# Shaping a minibinder for SsrA-binding protein

How does a small helical protein grip a surface where hydrophobic side chains lie scattered among lysines and arginines? Burying the former is usually favorable, but charged groups and exposed backbone need new partners when they lose their water. This site on SsrA-binding protein from Borreliella burgdorferi poses that problem to a 94-residue minibinder.

Target sequence: MNTNNLLLENKKAKFNYFIEEKISCGIVLKGTEVKSIKAKKLSFNNSFASIKKEELWLENLHVSKYKEGNIFNHDELRPRKLLIKKRELQRLKKFKEKEGYTLIPISFYLKKSIIKVEVGICKGKKLYDKREILKQKSIKKDLSREIKYK

Starting binder: NSEKEEEEEENDENIQEFFILFEEFKDIIKAGKKKYIKQLKKMLKKLIIKFIKIAINMGDDEDDQEMLEQLLDLLIKIIIGFFKFLIKIKKENQ

Predicted starting complex, target first:
């Protein structure tokens, strides 16, 4: 029986992008990051994946520091290498050659006890999507004000 | 085949643990202090053992062979980095 457990989903990704395809990747983590991610202490914000020197990297992913970490605690925003088959990487490179495609983390989940990342091959929505992004920023400000309503 | 699935799951776990140790090793080497020599030796042994376990359970297809080459390259880099660290400490003790 498949026991994949969703840790966190990037809801903003479906709102801002057309997701054409998803790929499951491993991710290279520090021990303190494993603890934080399993506790769901991460944020997708403006994260994206990029291809550098035949490697796939996850950029701008925020993983909170582990409270019991010492001097070897992780940098919260450090780039993290994604583990992907060569065939899949070559496929992503072909999509990268086309304009308008972006690689976006869609979700983090557990496969047995192993943290996995689902990366989406995404195409940005049209100009109305930029207006929606600005609307989302305004909504975040309004939610801050609404916390006072009780 | 349930035995094959269990071997693949164990190998995935070994690969994840290899990378966790690899990242920790890099951080400790970066700190560059003599007091970490024993810890680095222990970690290097663990990295080698993890690599061997991974290699034994890997298949012969292109994806598995590429992963093994990648892990071997990382292991070689860590070994070289460790000996460069030892040389640096030896110079500082003169």
């Amino acid at each position: 029986m498949n026991t994949n457990n969703l840790l966190l989903e990037n809801k903003k990704a479906k709102f801002n992008y057309f997701i054409e395809e998803k790929i499951s990747c491993g991710i290279v983590l520090k021990g303190t990051e494993v603890k934080s991610i399993k506790a769901k202490k991460l944020s997708f914000n403006n994260s994206f994946a990029s291809i550098k020197k035949e490697e796939l990297w996850l950029e701008n992913l925020h993983v909170s520091k582990y409270k019991e970490g010492n001097i070897f605690n992780h940098d919260e925003l450090r780039p993290r290498k994604l583990l992907i088959k060569k065939r899949e990487l070559q496929r992503l490179k072909k999509f990268k050659e086309k304009e308008g495609y972006t690689l976006i983390p869609i979700s983090f989940y557990l496969k047995k006890s192993i943290i996995k990342v689902e990366v989406g091959i995404c195409k940005g929505k049209k100009l109305y999507d930029k207006r929606e992004i600005l609307k989302q920023k305004s909504i975040k400000k309004d939610l801050s004000r609404e916390i006072k309503y009780k | 085949n349930s035995e094959k699935e269990e071997e693949e799951e164990e190998n995935d776990e070994n690969i994840q643990e290899f990378f966790i140790l690899f990242e920790e090793f890099k951080d400790i080497i970066k700190a560059g202090k003599k007091k970490y020599i024993k810890q680095l030796k222990k970690m290097l042994k663990k990295l080698i053992i993890k690599f061997i376990k991974i290699a034994i359970n890997m298949g012969d297809d292109e994806d598995d062979q590429e992963m093994l080459e990648q892990l071997l390259d990382l292991l070689i880099k860590i070994i070289i980095g460790f000996f460069k660290f030892l040389i640096k400490i030896k110079k500082e003790n003169q």

All structures and binding outcomes here are computed, and none has been tested by experiment. Each variant is made from the best design so far and compared with it, and substitutions carry forward only where stated.

## Phe19 to Tyr, Ile20 to Thr, Glu66 to Trp

Problem: After these substitutions, is the binder predicted to bind more or less avidly?

Solution: Far more avidly, and all three carry forward. In binder helix 1, Tyr19 keeps phenylalanine's contact with target Val28 and Leu83 and adds a hydrogen bond to Lys81. Thr20 trades packing against target Val34 for a hydrogen bond to the Leu29 backbone. In helix 3, Trp66 spreads across target Lys85, Lys86 and Leu89, where glutamate meets only Lys86. The credit cannot be divided among them.

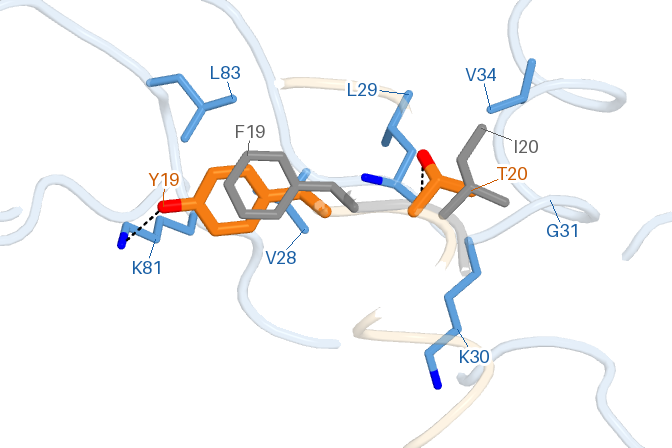
Phe19 to Tyr and Ile20 to Thr, with old side chains gray, new ones orange, and target residues including Val28, Leu29 and Lys81 blue. Here and below, any dashes link polar atoms that lie close in one sampled model; a bond that most other predictions lack is treated as absent in the text.

## Glu13 to Val, Trp66 to Glu

Problem: Does this pair impair predicted binding?

Solution: Yes, severely. Beforehand, Glu13 in helix 1 rests on target Ile114, and Trp66 covers the patch around target Lys86. The variant cannot be placed reliably on the target, so contacts cannot show which substitution is responsible.

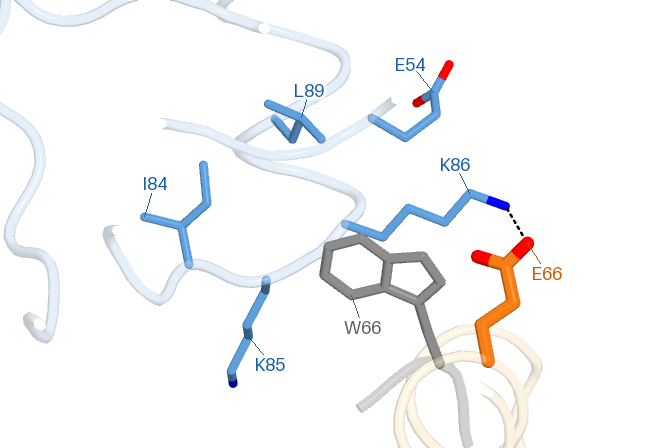
Trp66 to Glu, with target Lys85, Lys86 and Leu89.

## Asp12 to Glu

Problem: How does this variant stack up against the best design so far?

Solution: Ahead in predicted binding, and Glu12 carries forward. Aspartate, in helix 1, only grazes target Lys116. Glutamate forms salt bridges with target Lys111 and Lys116 and lies against Ile114. Its extra methylene probably brings the charge within reach.

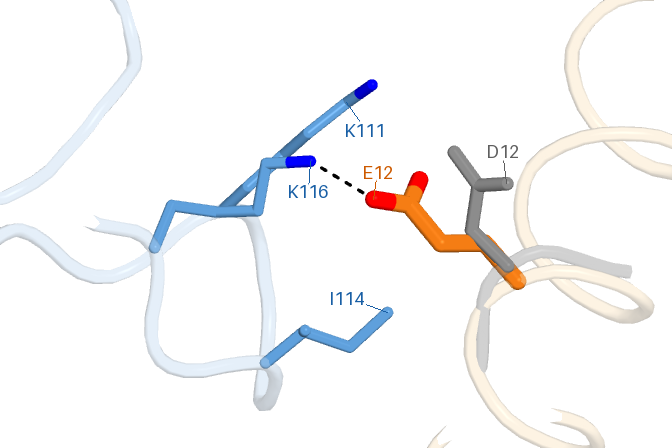
Asp12 to Glu, with target Lys111, Ile114 and Lys116.

## Glu13 to Lys, Glu24 to Asp, Trp66 to Glu

Problem: Consider these together. Do they raise, lower or preserve predicted binding?

Solution: They roughly preserve it. Lys13 still rests on target Ile114, and Asp24 in helix 1 keeps the hydrogen bond to the target's Gly31 backbone. Glu66 gives up target Lys85 and Leu89 but forms a salt bridge with Lys86. That bridge, or the accompanying substitutions, may offset the lost ring.

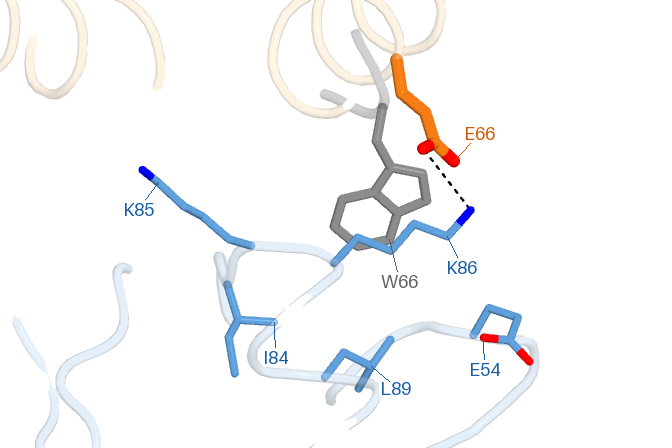
Trp66 to Glu, shown with target Lys85, Lys86 and Leu89.

## Glu12 to Asp, Ile28 to Leu

Problem: Would you expect this variant to bind less or more avidly?

Solution: Less avidly, by prediction. Asp12 loses the salt bridges to target Lys111 and Lys116, while Leu28 in helix 1 meets target Phe72 as isoleucine does. The shorter acid is the likelier cause, since it reverses an earlier gain.

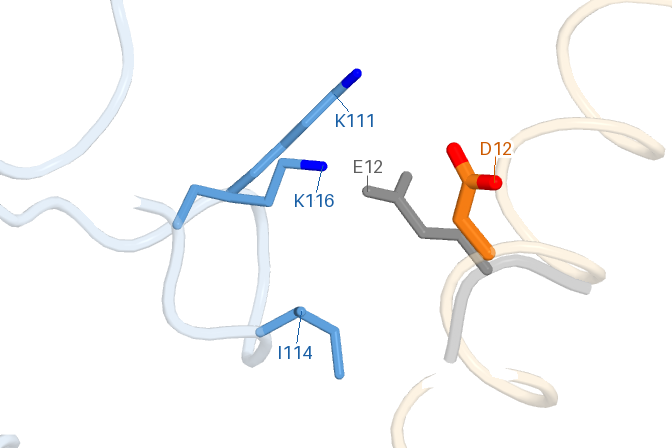
Glu12 to Asp, with target Lys111, Ile114 and Lys116.

## Gln16 to Ile

Problem: This variant and the best design so far bind about equally. True or false?

Solution: False; the variant is predicted to bind worse. Gln16 in helix 1 lies against target Ile114 and hydrogen-bonds to the Ile115 backbone. Isoleucine cannot make that bond and only brushes target Gly26, Ile27, Leu83 and Ile114. Its branched shape may fit poorly despite the hydrophobic surroundings.

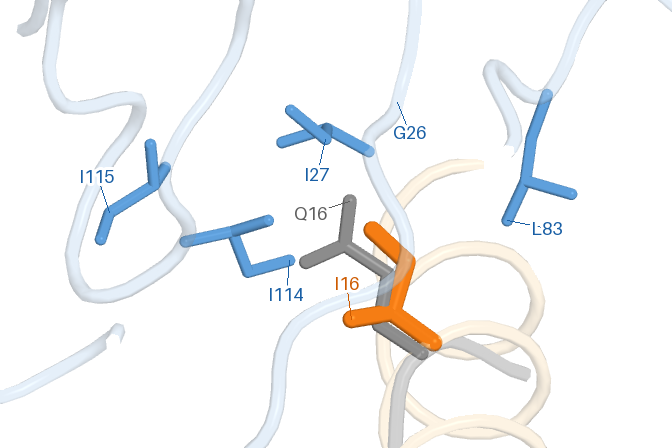
Gln16 to Ile, with target Ile27, Ile114 and Ile115.

## Asp60 to Phe, Trp66 to Asp

Problem: After these substitutions, is modeled binding more or less avid?

Solution: Far less avid. Binder position 60, in a loop, makes no lasting target contact with either side chain. Asp66 touches target Lys86 but loses Lys85 and Leu89, and the binder's Glu62 and Asp63 lose packing too. This thinner patch may explain the drop, though Phe60 could also contribute.

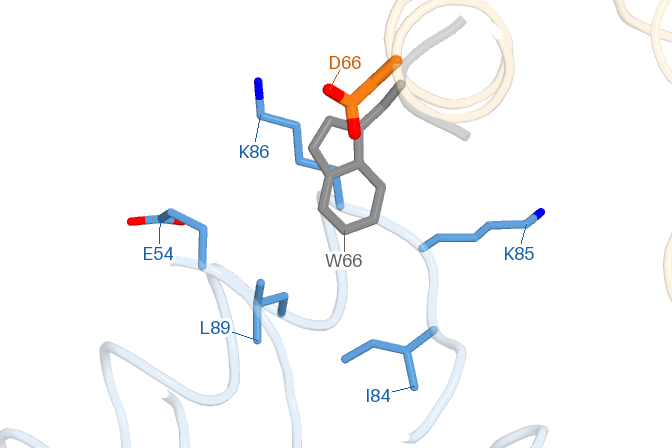
Trp66 to Asp, with target Lys85, Lys86 and Leu89.

## Glu12 to Gln

Problem: Does this substitution impair binding?

Solution: Yes, predicted binding is impaired. Glutamine has glutamate's length without its charge, and the salt bridges to target Lys111 and Lys116 give way to a glancing touch on Lys116. Together with the aspartate variants, this suggests that both reach and charge matter.

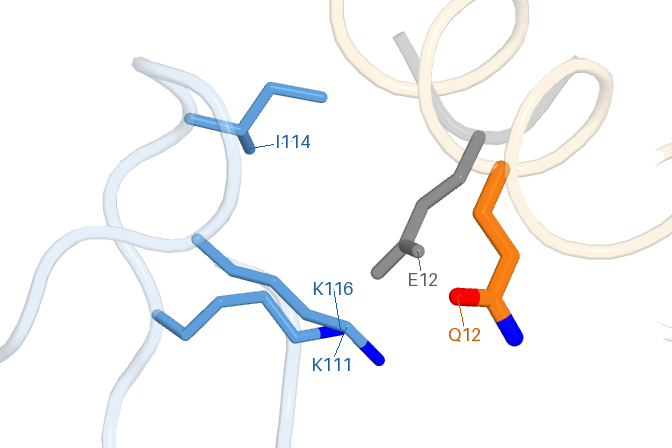
Glu12 to Gln, with target Lys111, Ile114 and Lys116.

## Glu24 to Asp, Ile28 to Val

Problem: How does this pair compare with the best design so far?

Solution: It comes out ahead in predicted binding, and both substitutions carry forward. Asp24 keeps the bond to the target's Gly31 backbone, and Val28 stays against target Phe72. Binder Asp27 gains packing on target Lys30, while Tyr19 loses its bond to target Lys81. Shorter side chains may seat the helix better, but the contacts do not clearly explain the gain.

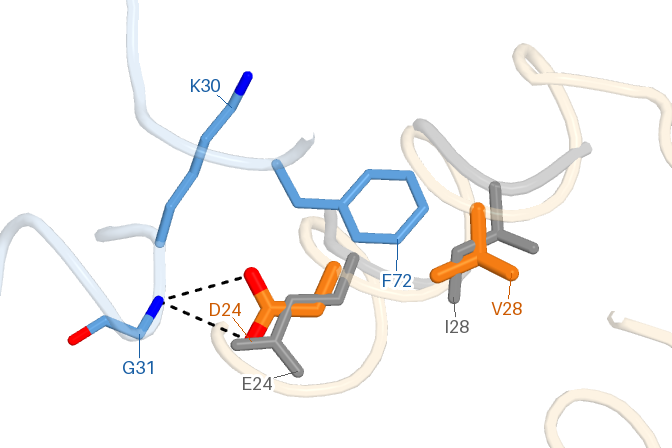
Glu24 to Asp and Ile28 to Val, with target Lys30, Gly31 and Phe72.

## Glu7 to Lys

Problem: Consider this charge reversal. Does it raise, lower or preserve binding?

Solution: It preserves predicted binding. Neither side chain at this helix 1 position steadily engages the target, which probably explains the tolerance.

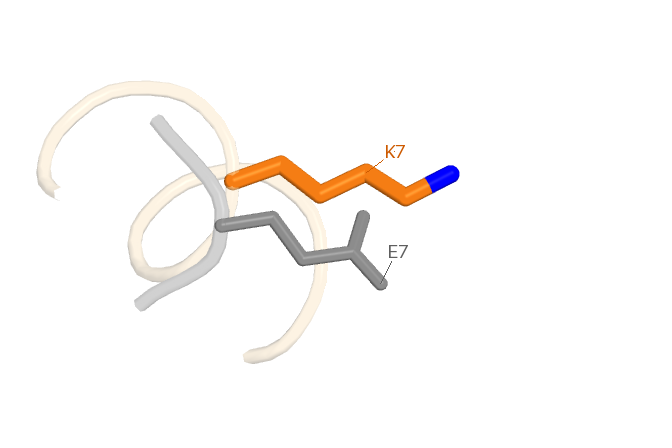
Glu7 to Lys, with no target residue close enough to draw.

## Lys45 to Ile, Ile56 to Lys

Problem: Can you tell whether this variant binds less or more avidly?

Solution: About equally avidly, by prediction. Both positions lie in binder helix 2 and lack stable target contacts before and after.

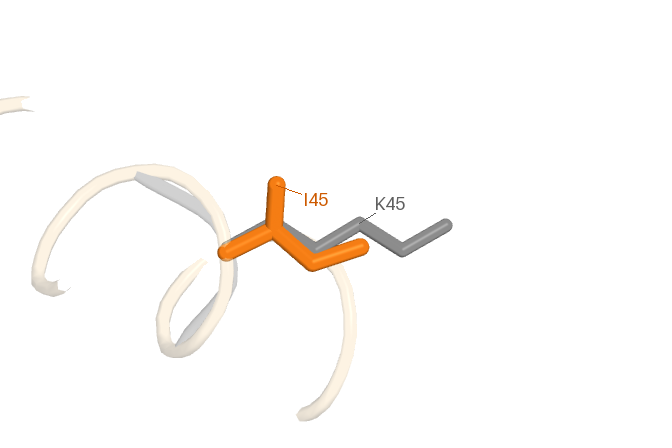
Lys45 to Ile, with no target residue near enough to show.

## Glu13 to Lys, Glu92 to Gln

Problem: The claim is that this pair leaves binding about the same. True or false?

Solution: True, as modeled. Lys13 loses glutamate's hydrogen bond to target Ser113 but stays on Ile114, presumably through the hydrocarbon stem that both side chains have. Position 92 in helix 3 has no steady target partner either way.

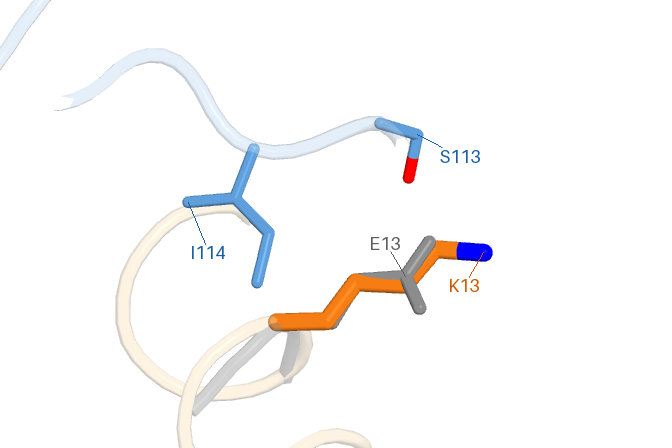
Glu13 to Lys, with target Ser113 and Ile114.

## Gln16 to Ser, Trp66 to Tyr

Problem: After these substitutions, does the binder bind more or less avidly?

Solution: Apparently neither; predicted binding looks unchanged. Ser16 loses glutamine's bonds to the target backbone at Ile27 and Ile115 and only skims Ile114. Tyr66 keeps none of tryptophan's steady contacts. The contacts do not explain this tolerance, which cautions against calling Gln16 or Trp66 indispensable.

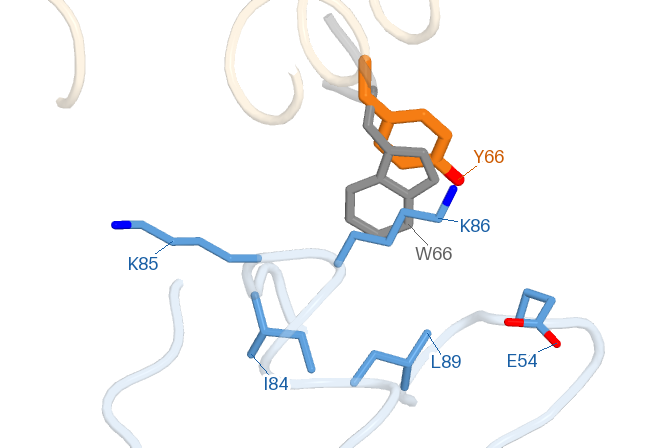
Trp66 to Tyr, with target Lys85, Lys86 and Leu89.

## Ala31 to Ser

Problem: Does adding this hydroxyl impair binding?

Solution: No; predicted binding is left intact. Serine, like alanine, sits against target Phe72 from helix 1, and it seems small enough to fit the same space.

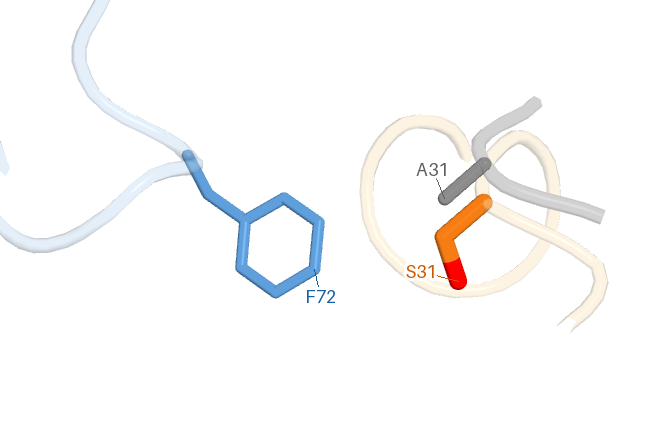
Ala31 to Ser, with target Phe72.

## Gln39 to Arg

Problem: Where does this variant stand against the best design so far?

Solution: Roughly level in predicted binding. Gln39 in helix 2 has no lasting target contact, and arginine just reaches target Phe72, apparently too lightly to matter.

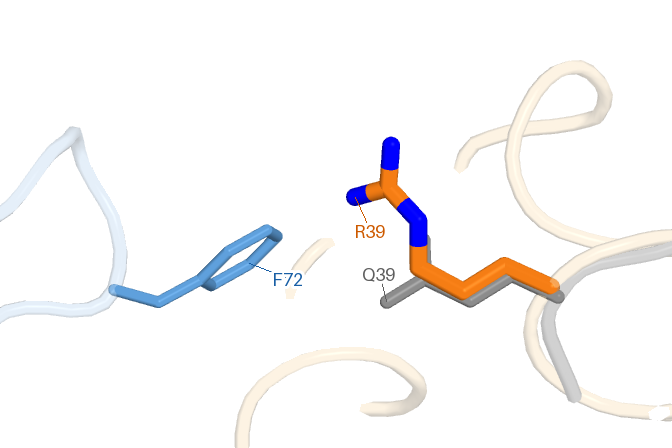
Gln39 to Arg, with target Phe72.

## Glu13 to Trp, Gln16 to Met, Asp63 to Trp

Problem: Taken together, do these raise, lower or preserve predicted binding?

Solution: They lower it sharply, leaving no reliable bound arrangement. Beforehand, Glu13 hydrogen-bonds to target Ser113, and Gln16 to the target backbone. Asp63 in helix 3 bonds to the backbone of target Lys86 and Arg87 and pairs with Arg87's charge. Lost polar contacts and added bulk are plausible causes, but no single substitution can be blamed.

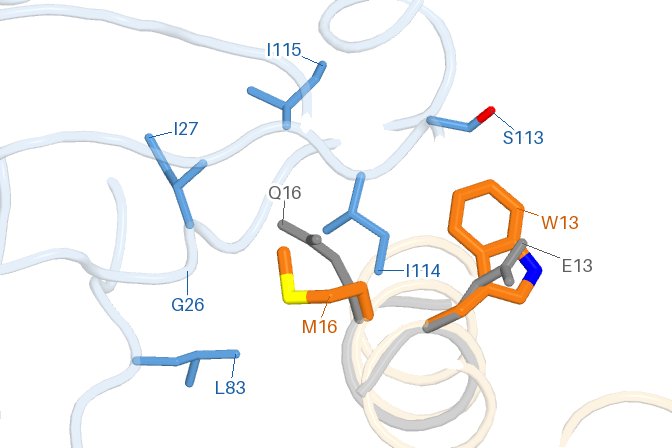
Gln16 to Met and Glu13 to Trp, with target Ile27, Ser113, Ile114 and Ile115.

## Trp66 to Met

Problem: Would you say this variant binds less or more avidly?

Solution: Less avidly, by prediction. Methionine retains target Lys86 but loses Lys85 and Leu89, and binder Glu62 loses its salt bridge to Lys86. This lone substitution suggests that tryptophan's broad ring helps, although the level variants containing Glu66 or Tyr66 show that some combinations manage without it.

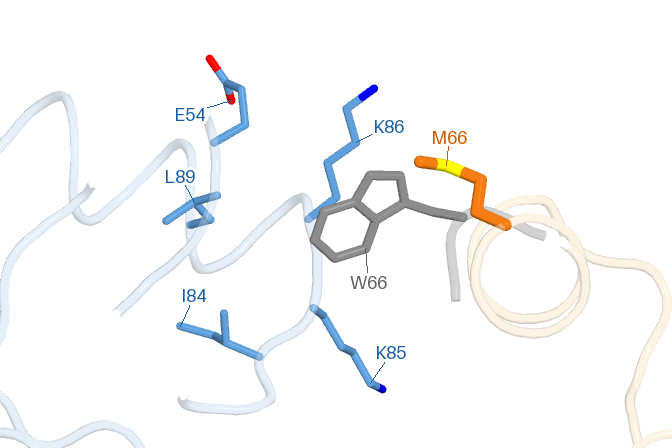
Trp66 to Met, with target Lys85, Lys86 and Leu89.

## What does this target want from a binder?

The best design overall combines Asp12 to Glu, Phe19 to Tyr, Ile20 to Thr, Glu24 to Asp, Ile28 to Val and Glu66 to Trp. It is predicted to bind far better than the start, with a confidently modeled interface.

Final binder: NSEKEEEEEENEENIQEFYTLFEDFKDVIKAGKKKYIKQLKKMLKKLIIKFIKIAINMGDDEDDQWMLEQLLDLLIKIIIGFFKFLIKIKKENQ

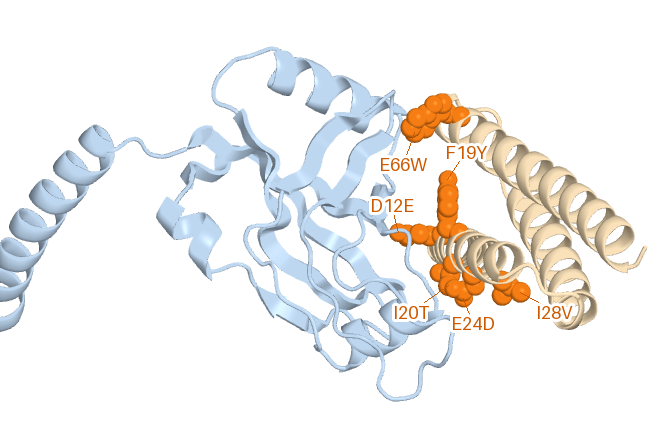
The final complex, with the target pale blue, the binder pale orange, and side chains that differ from the start as orange spheres.

The predictions favor an interface carried by binder helices 1 and 3. The clearest preference is a long acid at position 12, reaching target Lys111 and Lys116. The favored design also offers polar Gln16, Thr20 and Asp24 to the target backbone, aromatic Tyr19 to target Val28 and Leu83, and compact side chains at 28 and 31 to target Phe72. Support for the choices at 19, 20, 24 and 28 comes only from combined substitutions.

In helix 3, the predictions favor tryptophan at 66 across target Lys85, Lys86 and Leu89, with acids at 62 and 63 pairing with target Lys86 and Arg87.

They disfavor shortening or neutralizing Glu12, isoleucine at 16 and methionine at 66. The steepest predicted losses come from combinations that put hydrophobic residues at 13 or 60 while also replacing Asp63 or Trp66. The substitutions tried at binder positions 7, 39, 45, 56 and 92, at or beyond the interface's edge, make little predicted difference.